Target: FabA-like domain protein from Massilia (possibly one domain of it): MRDIDAPSLPPLRRAEIERLLPIAPEWILVERVVECRPPDYIRTCRRIEAGDAFVAAHVPGGAQSLRESVLIEFAQQSAYLLALLSRTEHDGASQPRPPERCSAQFLAPACVGELLVAEVTLDDTADGVVLHDATLSCDERIVCRVRMFAAPDPSAKRRVKSPASRVTAWEGRARRRDIPGAD
Starting design, a nanobody: QVQLVESGGGLVQAGDSLRLSCAASGRTSGIWFMAWFRQAPGKEREFVAAILLSVGLTYYADSVRGRFTISKDNAKNTVNLRMNSLKSEDTAIYYCAALRLGRGANVYEPESYNYWGQGTQVTVSS

In silico complex, binder last:
């Protein structure tokens, strides 16, 4: 019997991630894929840097942290990578779809100097709904939990020129989080 | 339900190049990886190279990295292994294999692979 917890893909570096994501490099938040066991699990990371356009001073004393919308986007990019790496020959022409809905819990700030880690799992897909659960942590302290829901693709026969055009047709707030300038 | 047929094996001199091909037919939907393994006389079957068919990511054993290249050609379901700078240590039967996506699948482990070709002999003489 296979060891279900053993890594099934080698880690991916930034250069591979840039070739995989259909996003301009300056909008890519994921620095590394540390572990990936498709279709079930991915772990990604990024170092939070001072002077990063994604951070702001939030409290007295000047400590800087990532904006909440950036945490959601980091989780979404990580789930997208899991979905992309889980595709087979049959699926190869179409791109994974962005989630229809997201819900998020923000539990602690993700601060400059810390290593942000996302752990994303594929949960049961009852009734065709795809659910990814993300737990984001800094130094093992949980900072955010994100649940991302996608229905089966109703437009599987239709070719999509850009994920952004499909995002504008989405219901709810999740569609706006896929646009880097929306914060 | 998937048939894999290797071709391109043969006898070559050390330092030569050789290109193996693997044609897949039958029910190929759901195949996640195609890979090459090899088995030298008296040794265990060992991983050589693999390609993730949907996006083209490639993986190599350390012993062949930089010398061998796995690629998918323009026709789907055909995978090639270009072997450069061949050494006598590369002498083996080379097997094509296909892996369906599944929980616990490991690209490096031969036990994960669902379909196998009959093998093609590569012999590298000094």
């Amino acid at each position: 019997m296979r060891d279900i917890d053993a890594p099934s893909l080698p880690p991916l570096r930034r250069a591979e991630i840039e070739r995989l994501l259909p996003i301009a490099p300056e909008w890519i938040l994921v620095e590394r894929v540390v572990e990936c066991r498709p279709p079930d699990y991915i772990r990604t990371c990024r170092r939070i840097e001072a002077g990063d356009a994604f951070v702001a001073a939030h409290v007295p004393g000047g400590a800087q942290s990532l904006r909440e919308s950036v945490l959601i986007e980091f989780a979404q990019q990580s789930a997208y990578l899991l979905a992309l790496l889980s595709r087979t020959e049959h699926d190869g022409a179409s791109q994974p779809r962005p989630p229809e809905r997201c819900s998020a819990q923000f539990l602690a700030p993700a601060c400059v100097g810390e290593l942000l880690v996302a752990e994303v799992t594929l949960d049961d897909t009852a009734d065709g709904v795809v659910l990814h659960d993300a737990t984001l942590s800094c130094d093992e302290r949980i900072v955010c939990r994100v649940r991302m829901f996608a229905a089966p693709d109703p437009s599987a026969k239709r070719r999509v020129k850009s994920p952004a055009s499909r995002v504008t047709a989405w219901e709810g707030r999740a569609r706006r989080r896929d646009i880097p300038g929306a914060d | 339900q998937v048939q894999l047929v290797e071709s391109g094996g043969g006898l070559v001199q050390a330092g030569d190049s050789l290109r193996l091909s693997c044609a897949a037919s039958g029910r190929t939907s759901g195949i996640w990886f195609m890979a090459w393994f090899r088995q030298a006389p008296g040794k265990e079957r060992e991983f050589v190279a693999a390609i993730l068919l949907s996006v083209g990511l490639t993986y190599y054993a350390d012993s062949v990295r930089g010398r061998f290249t796995i690629s998918k050609d323009n026709a789907k379901n055909t995978v090639n292994l270009r072997m450069n700078s061949l050494k006598s240590e590369d002498t083996a039967i080379y097997y094509c294999a296909a892996l369906r996506l599944g929980r616990g699948a490991n690209v490096y482990e031969p036990e994960s692979y669902n379909y196998w070709g009959q093998g093609t002999q590569v012999t590298v003489s000094s």

The structures and binding outcomes described here all came from a structure prediction model, and none were measured; residues are numbered sequentially along each chain.

## Design 1: S29G + G30S + S54R

The first design combined three swaps in the nanobody: S29G and G30S in CDR1, and S54R in CDR2. It was a far poorer predicted binder than the starting design, which stayed the best design so far. Ser29 had packed against the target's His90, Gly30 had only brushed the target's Thr88 and His90, and Ser54 had hydrogen-bonded to the backbone of the target's Arg87. The model found no trustworthy placement for the variant, so its new contacts can't be read. Arg54 would probably have met like charge at Arg87, but three swaps together leave the blame unassigned.

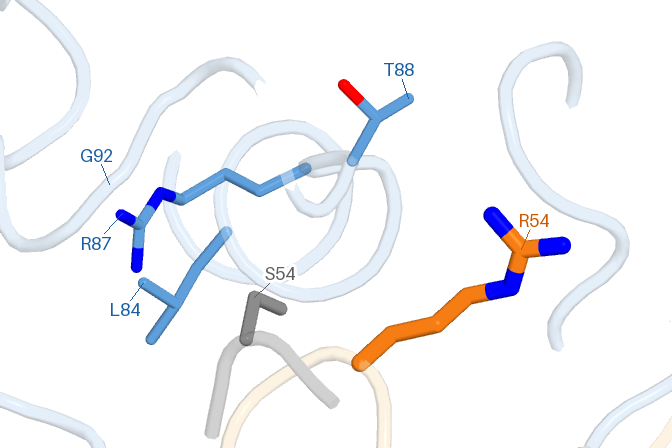
S54R in close-up, with the old side chain gray, the new one orange and target residues Leu84, Arg87, Thr88 and Gly92 blue. Throughout, dashed lines are the polar contacts of just the one model drawn; the text follows the consensus of the predictions, so the two can differ.

## Design 2: S54Q + Y59W + S112E

Next came S54Q and Y59W in CDR2 with S112E in CDR3. Predicted affinity fell sharply, and the starting design was kept. There, Ser54 bonded to the backbone of the target's Arg87, Tyr59 packed on the target's Leu9 and Pro10, and Ser112 hydrogen-bonded to the target's Arg2. No reliable pose emerged for the variant. Both Gln54 and Trp59 are bulkier than what they replaced, which may have been hard to fit, but the design can't show which swap did the harm.

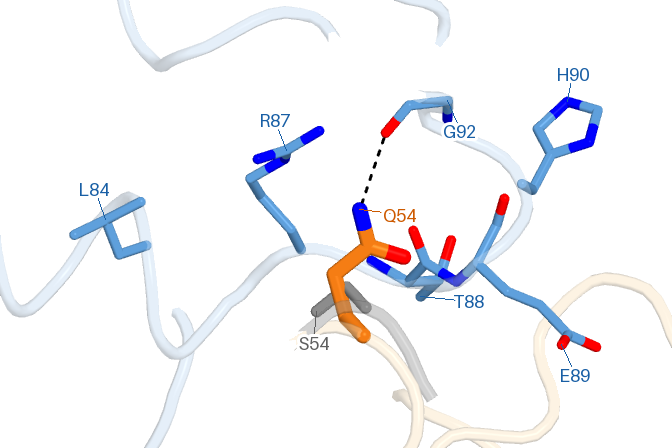
S54Q in close-up, with target residues including Arg87, Thr88, Glu89 and His90.

## Design 3: I31Y + R103Y + G104F

This design placed three aromatic residues: I31Y in CDR1, and R103Y and G104F in CDR3. By the model, it was much less likely to bind, so the best design so far did not change. Ile31 had paired backbone to backbone with the target's Glu89, Arg103 had formed a salt bridge with the target's Asp40, and Gly104 had sat at the edge of contact with the target's Arg2. The new pose was too uncertain to interpret. Neutral Tyr103 could not have kept the salt bridge, a likely part of the loss, though the other two swaps may have contributed.

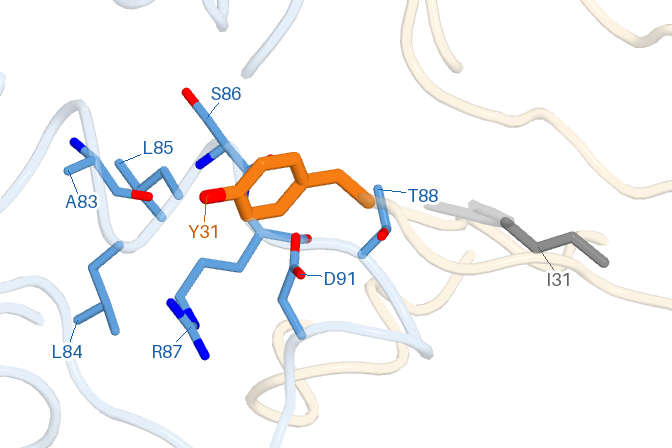
I31Y in close-up, the variant laid onto the earlier design's pose, with target residues including Leu85, Arg87, Thr88 and Asp91.

## Design 4: S54R

S54R was then tried alone in the starting design. It was predicted to be strongly deleterious, and was not carried forward. Ser54, in CDR2, had packed on the target's Arg87 and hydrogen-bonded to its backbone. With arginine there, the model again gave no dependable pose. The likeliest reason is charge: a second positive side chain was brought toward Arg87. In this background, the single swap was enough to spoil the prediction.

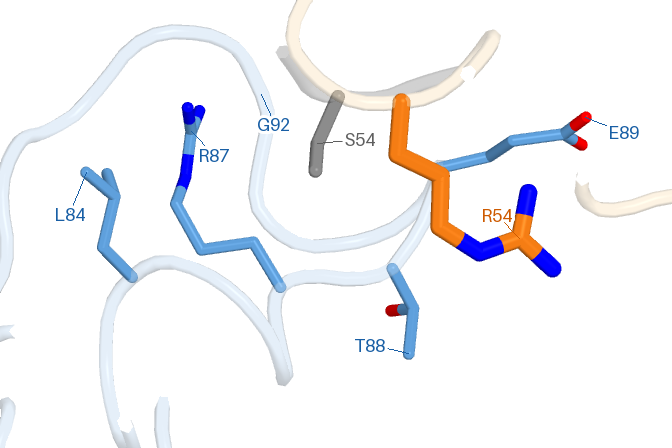
S54R in close-up, with target residues including Arg87, Thr88 and Glu89.

## Design 5: R103M

Here the only swap was R103M, in CDR3. The result was a poorer predicted binder, and the starting design remained the best design so far. Arg103 had made a salt bridge with the target's Asp40; Met103 held no lasting contact with the target. The whole pose also moved, and Ser54 picked up packing on the target's Thr88. Methionine is long but uncharged, so the probable cost was an acidic target residue left without its partner.

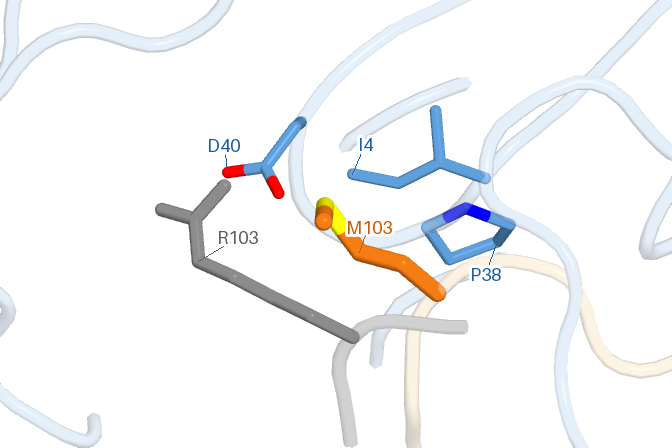
R103M in close-up, with target residues Ile4, Pro38 and Asp40.

## Design 6: S29T + I31L + Y108T

Three swaps came together: S29T and I31L in CDR1, and Y108T in CDR3. This design was more likely to bind, by the model, and became the best design so far. Leu31 kept the backbone pairing with the target's Glu89. Thr29 lost the steady packing on His90 that Ser29 had made, and Thr108 only grazed the target's Pro10, where Tyr108 had packed. Elsewhere, the binder's Tyr59 gained packing on the target's Leu12, while Val107 gained a backbone pairing with Ser8 and packing on Leu9. Those gains may explain the improvement, but no single swap can be credited.

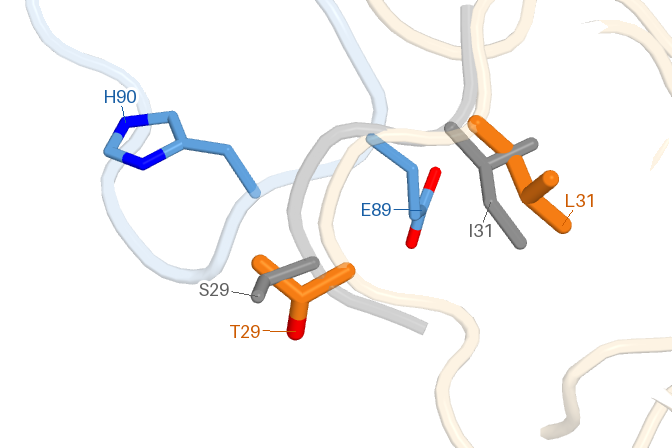
S29T and I31L in close-up, with target residues Glu89 and His90.

## Design 7: G30S + L52P + S54D

Built on that new best, this design carried G30S in CDR1 with L52P and S54D in CDR2. Predicted affinity dropped by a large margin, and the swaps were discarded. Gly30 had made only marginal contact with the target's Thr88. Leu52 had packed on the target's Leu85, and Ser54 had packed on Arg87 and Thr88 while bonding to the backbone of Arg87. The variant's pose could not be trusted. Proline's rigid ring may have suited position 52 badly, but that remains a guess with three swaps in play.

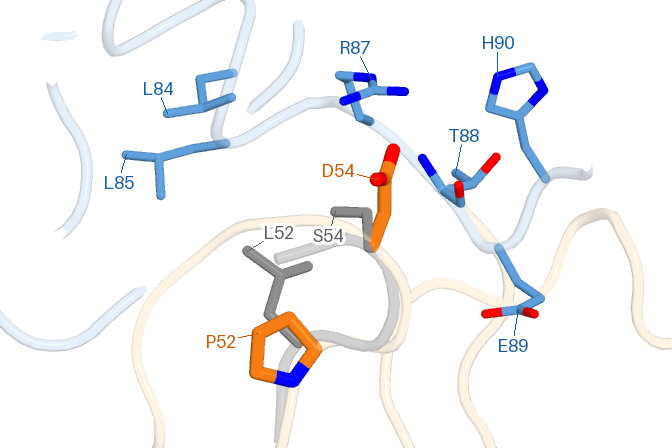
L52P and S54D in close-up, the variant laid onto the earlier design's pose, with target residues including Leu85, Arg87 and Thr88.

## Design 8: L57F

L57F, in CDR2, exchanged one hydrophobic side chain for a larger one. It was a much poorer predicted binder, and Leu57 was retained. Leu57 had packed on the target's Leu12 and Glu16. Phe57 kept both contacts and added the target's Leu20, but the binder's neighboring Val55 lost its own packing on Leu20. The wider ring probably crowded a place that leucine filled well, so an extra contact did not mean a better fit.

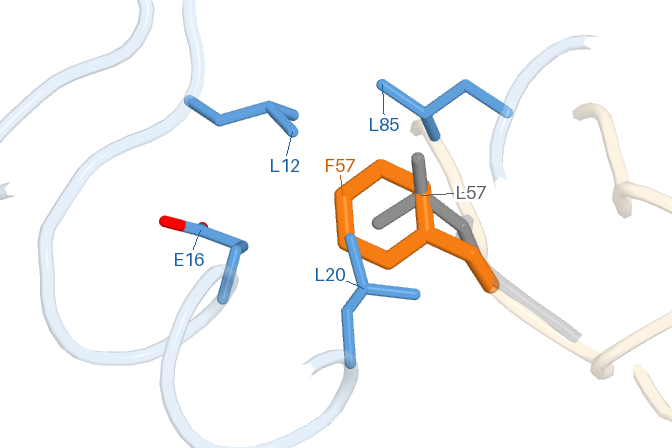
L57F in close-up, with target residues Leu12, Glu16, Leu20 and Leu85.

## Design 9: R103Y

R103Y returned, this time alone in the best design so far. The model rated it less likely to bind, and it was not kept. Arg103 had packed on the target's Asp40 and formed a salt bridge with it; Tyr103 merely skimmed the target's Pro7. The pose shifted, and the neighboring CDR3 residues Ala105, Asn106 and Val107 lost their hydrogen bonds to the target's Pro7 and Ser8. As with methionine, the missing positive charge is the likely root of the loss.

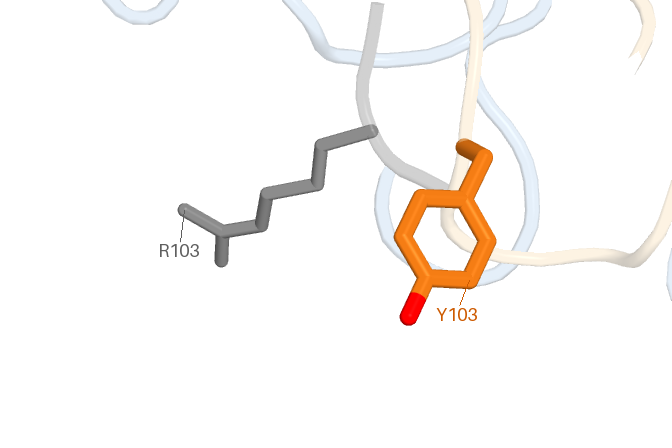
R103Y in close-up, the old binder laid onto the new pose, with no target residue close enough to be drawn.

## Design 10: N106R

The swap here was N106R, in CDR3. It was predicted to be beneficial, and the design became the new best. Asn106 had hydrogen-bonded to the backbone of the target's Pro7. Arg106 gave up that bond and packed on the target's Ala6 instead. Its longer side chain may simply have reached more of the surface, though trading a hydrogen bond for one packing contact does not fully explain the gain.

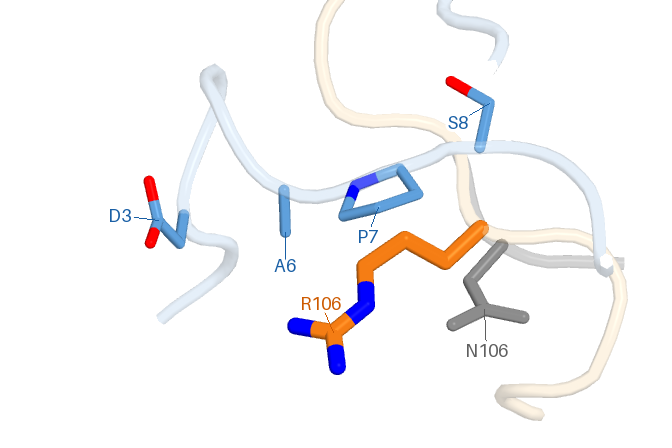
N106R in close-up, with target residues Asp3, Ala6, Pro7 and Ser8.

## Design 11: G104N

G104N tested the CDR3 residue beside Arg103. Predicted affinity decreased, so Gly104 stayed. Neither glycine nor asparagine made a lasting contact with the target, and no other contact was seen to change. The contacts therefore leave this result unexplained.

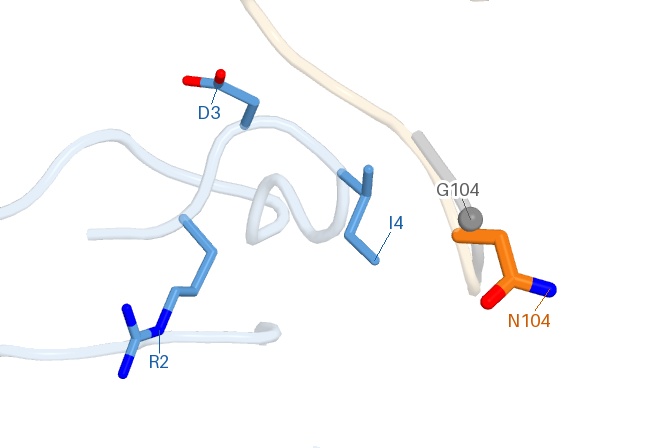
G104N in close-up, with target residues Arg2, Asp3 and Ile4.

## Design 12: S54R

S54R was repeated in the improved background. This time it was predicted to be neutral, and the best design so far was left as it was. Ser54 had packed on the target's Arg87 and bonded to its backbone. Arg54 still lay near the like charge of Arg87, but it packed on Arg87, Thr88 and Glu89 and hydrogen-bonded to the backbone of the target's Asp91. Tyr59 lost its packing on Leu12. The new contacts perhaps offset the repulsion here, whereas the same swap in the starting design had fared very badly.

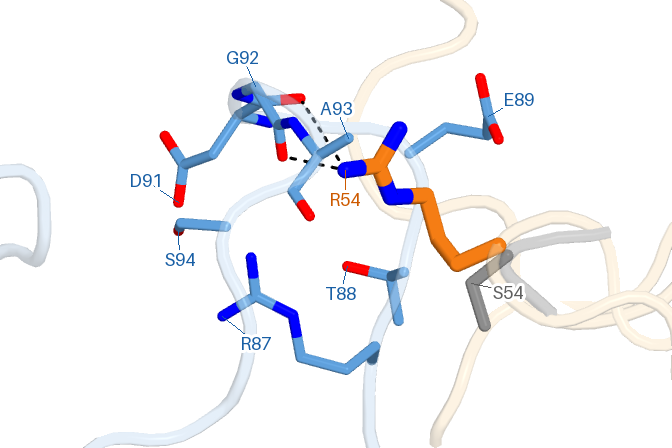
S54R in close-up, with target residues including Arg87, Thr88, Glu89 and Asp91.

## Design 13: G30S + W32Y + A105M

This design joined G30S and W32Y in CDR1 with A105M in CDR3. It was far less likely to bind, by the model, and none of the swaps was adopted. Trp32 had packed on the target's Leu9, Pro38 and Thr88 and bonded to the backbone of Leu85. Tyr32 kept that bond and touched Ser86 and Arg87 as well, but lost Leu9. Met105 packed on Pro38 in place of Ala105's backbone bond to Ser8, and Tyr59 and Val107 also let go of Leu9. Tyrosine's smaller ring may have covered the hydrophobic patch less well, though the swaps were not separated.

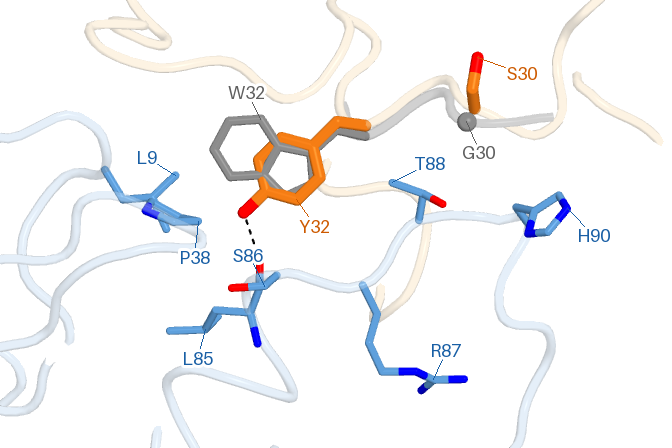
G30S and W32Y in close-up, with target residues including Leu9, Pro38, Leu85 and Thr88.

## Design 14: T29S + L31T + W32Y

W32Y appeared again, now beside T29S and L31T, all in CDR1. Predicted affinity again fell steeply, and the best design so far stood. Ser29 still packed on the target's His90, and Thr31 still paired with the backbone of Glu89. Tyr32 kept its bond to the backbone of Leu85 but once more lost Leu9, while Leu52 lost its packing on Leu85. Less hydrophobic cover is a reasonable inference, with Thr31 possibly sharing the blame.

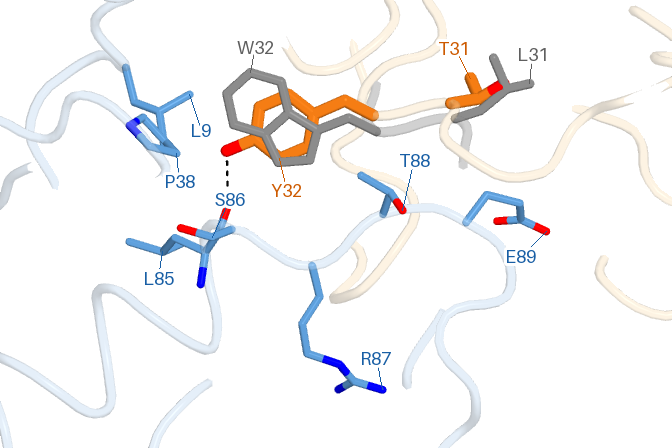
L31T and W32Y in close-up, with target residues including Leu9, Pro38, Leu85 and Glu89.

## Design 15: T108L

A single CDR3 swap, T108L, followed. It made a better predicted binder and was carried forward as the new best. Thr108 had hardly met the target's Pro10; Leu108 packed on it. Thr29 lost its packing on His90 and Tyr59 its packing on Leu12, so the gain was not free. A larger, hydrophobic side chain against proline is the likely benefit.

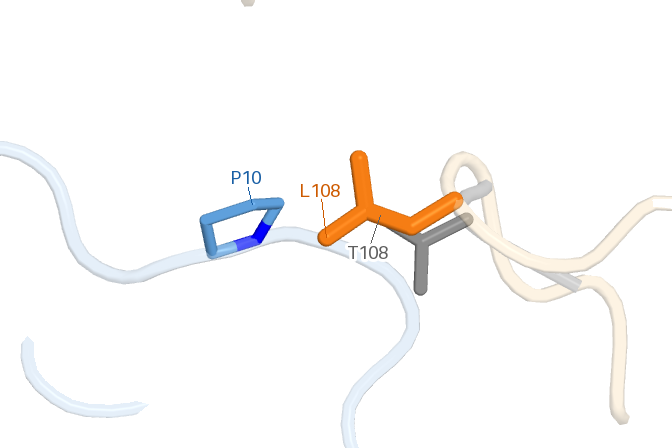
T108L in close-up, with target residue Pro10.

## Design 16: G56D

G56D put a negative charge in CDR2. The model saw essentially no difference in binding, and Gly56 was kept. Neither residue held a steady contact with the target. Thr29 regained packing on His90 and Arg106 on Ala6, without a predicted benefit. Position 56 probably lies too far from the target for the charge to matter much.

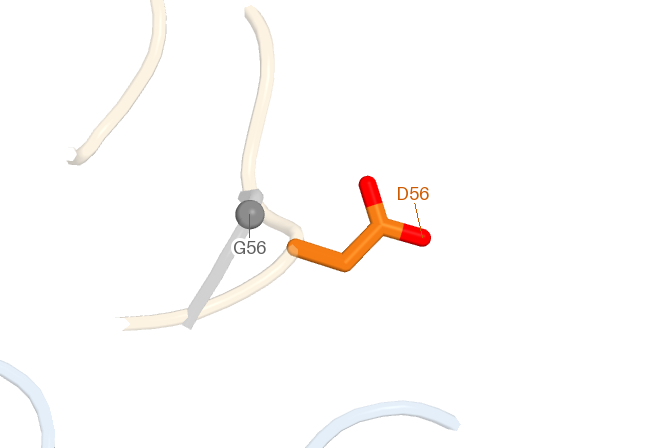
G56D in close-up, with no target residue close enough to be drawn.

## Design 17: T29G

The last swap was T29G, in CDR1. It was predicted to be strongly deleterious, and Thr29 remained. Thr29 had made only light contact with the target's Glu89 and His90, and Gly29 kept just a trace of the latter. The pose shifted: Leu31 lost its backbone pairing with Glu89, and Trp32 lost Leu9 and Pro38. A new salt bridge from Arg27 to Glu89 did not make up for this. Glycine's lack of a side chain may have unsettled CDR1, since the direct contacts lost at position 29 were small.

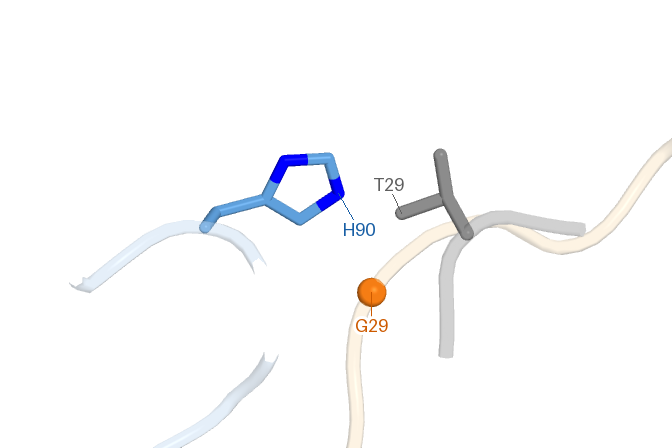
T29G in close-up, the old binder laid onto the new pose, with target residue His90.

## Final design

The overall best was the design reached with T108L. It carries S29T + I31L + N106R + Y108L relative to the start, and is a far better predicted binder.

Final design: QVQLVESGGGLVQAGDSLRLSCAASGRTTGLWFMAWFRQAPGKEREFVAAILLSVGLTYYADSVRGRFTISKDNAKNTVNLRMNSLKSEDTAIYYCAALRLGRGARVLEPESYNYWGQGTQVTVSS

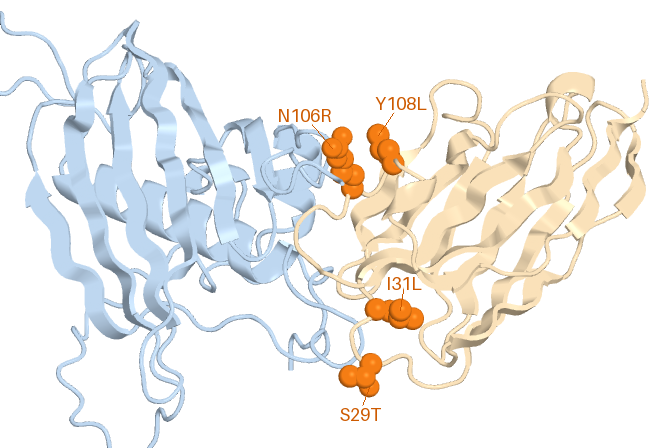
The whole final complex, with the target pale blue, the binder pale orange and the side chains that differ from the start shown as orange spheres.

## What this target wants from a binder

The predictions favor a hydrophobic surface anchored by a few polar contacts. In CDR1, Trp32 covers the target's Leu9, Pro38 and Thr88; tyrosine accompanied large losses twice, though never alone. Position 31 pairs through its backbone with Glu89, and leucine served well there. Thr29 is favored over glycine despite its light contact.

In CDR2, leucine is favored at 57 and phenylalanine is not. Ser54 suits the backbone of Arg87; arginine there ranged from very harmful to neutral depending on the background. Leu52, Val55 and Tyr59 add hydrophobic contact, but their own swaps were never isolated. Position 56 tolerated aspartate.

In CDR3, position 103 needs a positive charge for Asp40: methionine and tyrosine each weakened the prediction alone. Gly104 is best left alone, for reasons the contacts do not show. Arginine is favored at 106, and leucine over threonine at 108, against Pro10.

What to avoid is losing the charge at 103, overfilling position 57 and stripping the side chain from 29. G30S appeared only in designs that fared much worse, always in company, so its own effect remains unknown.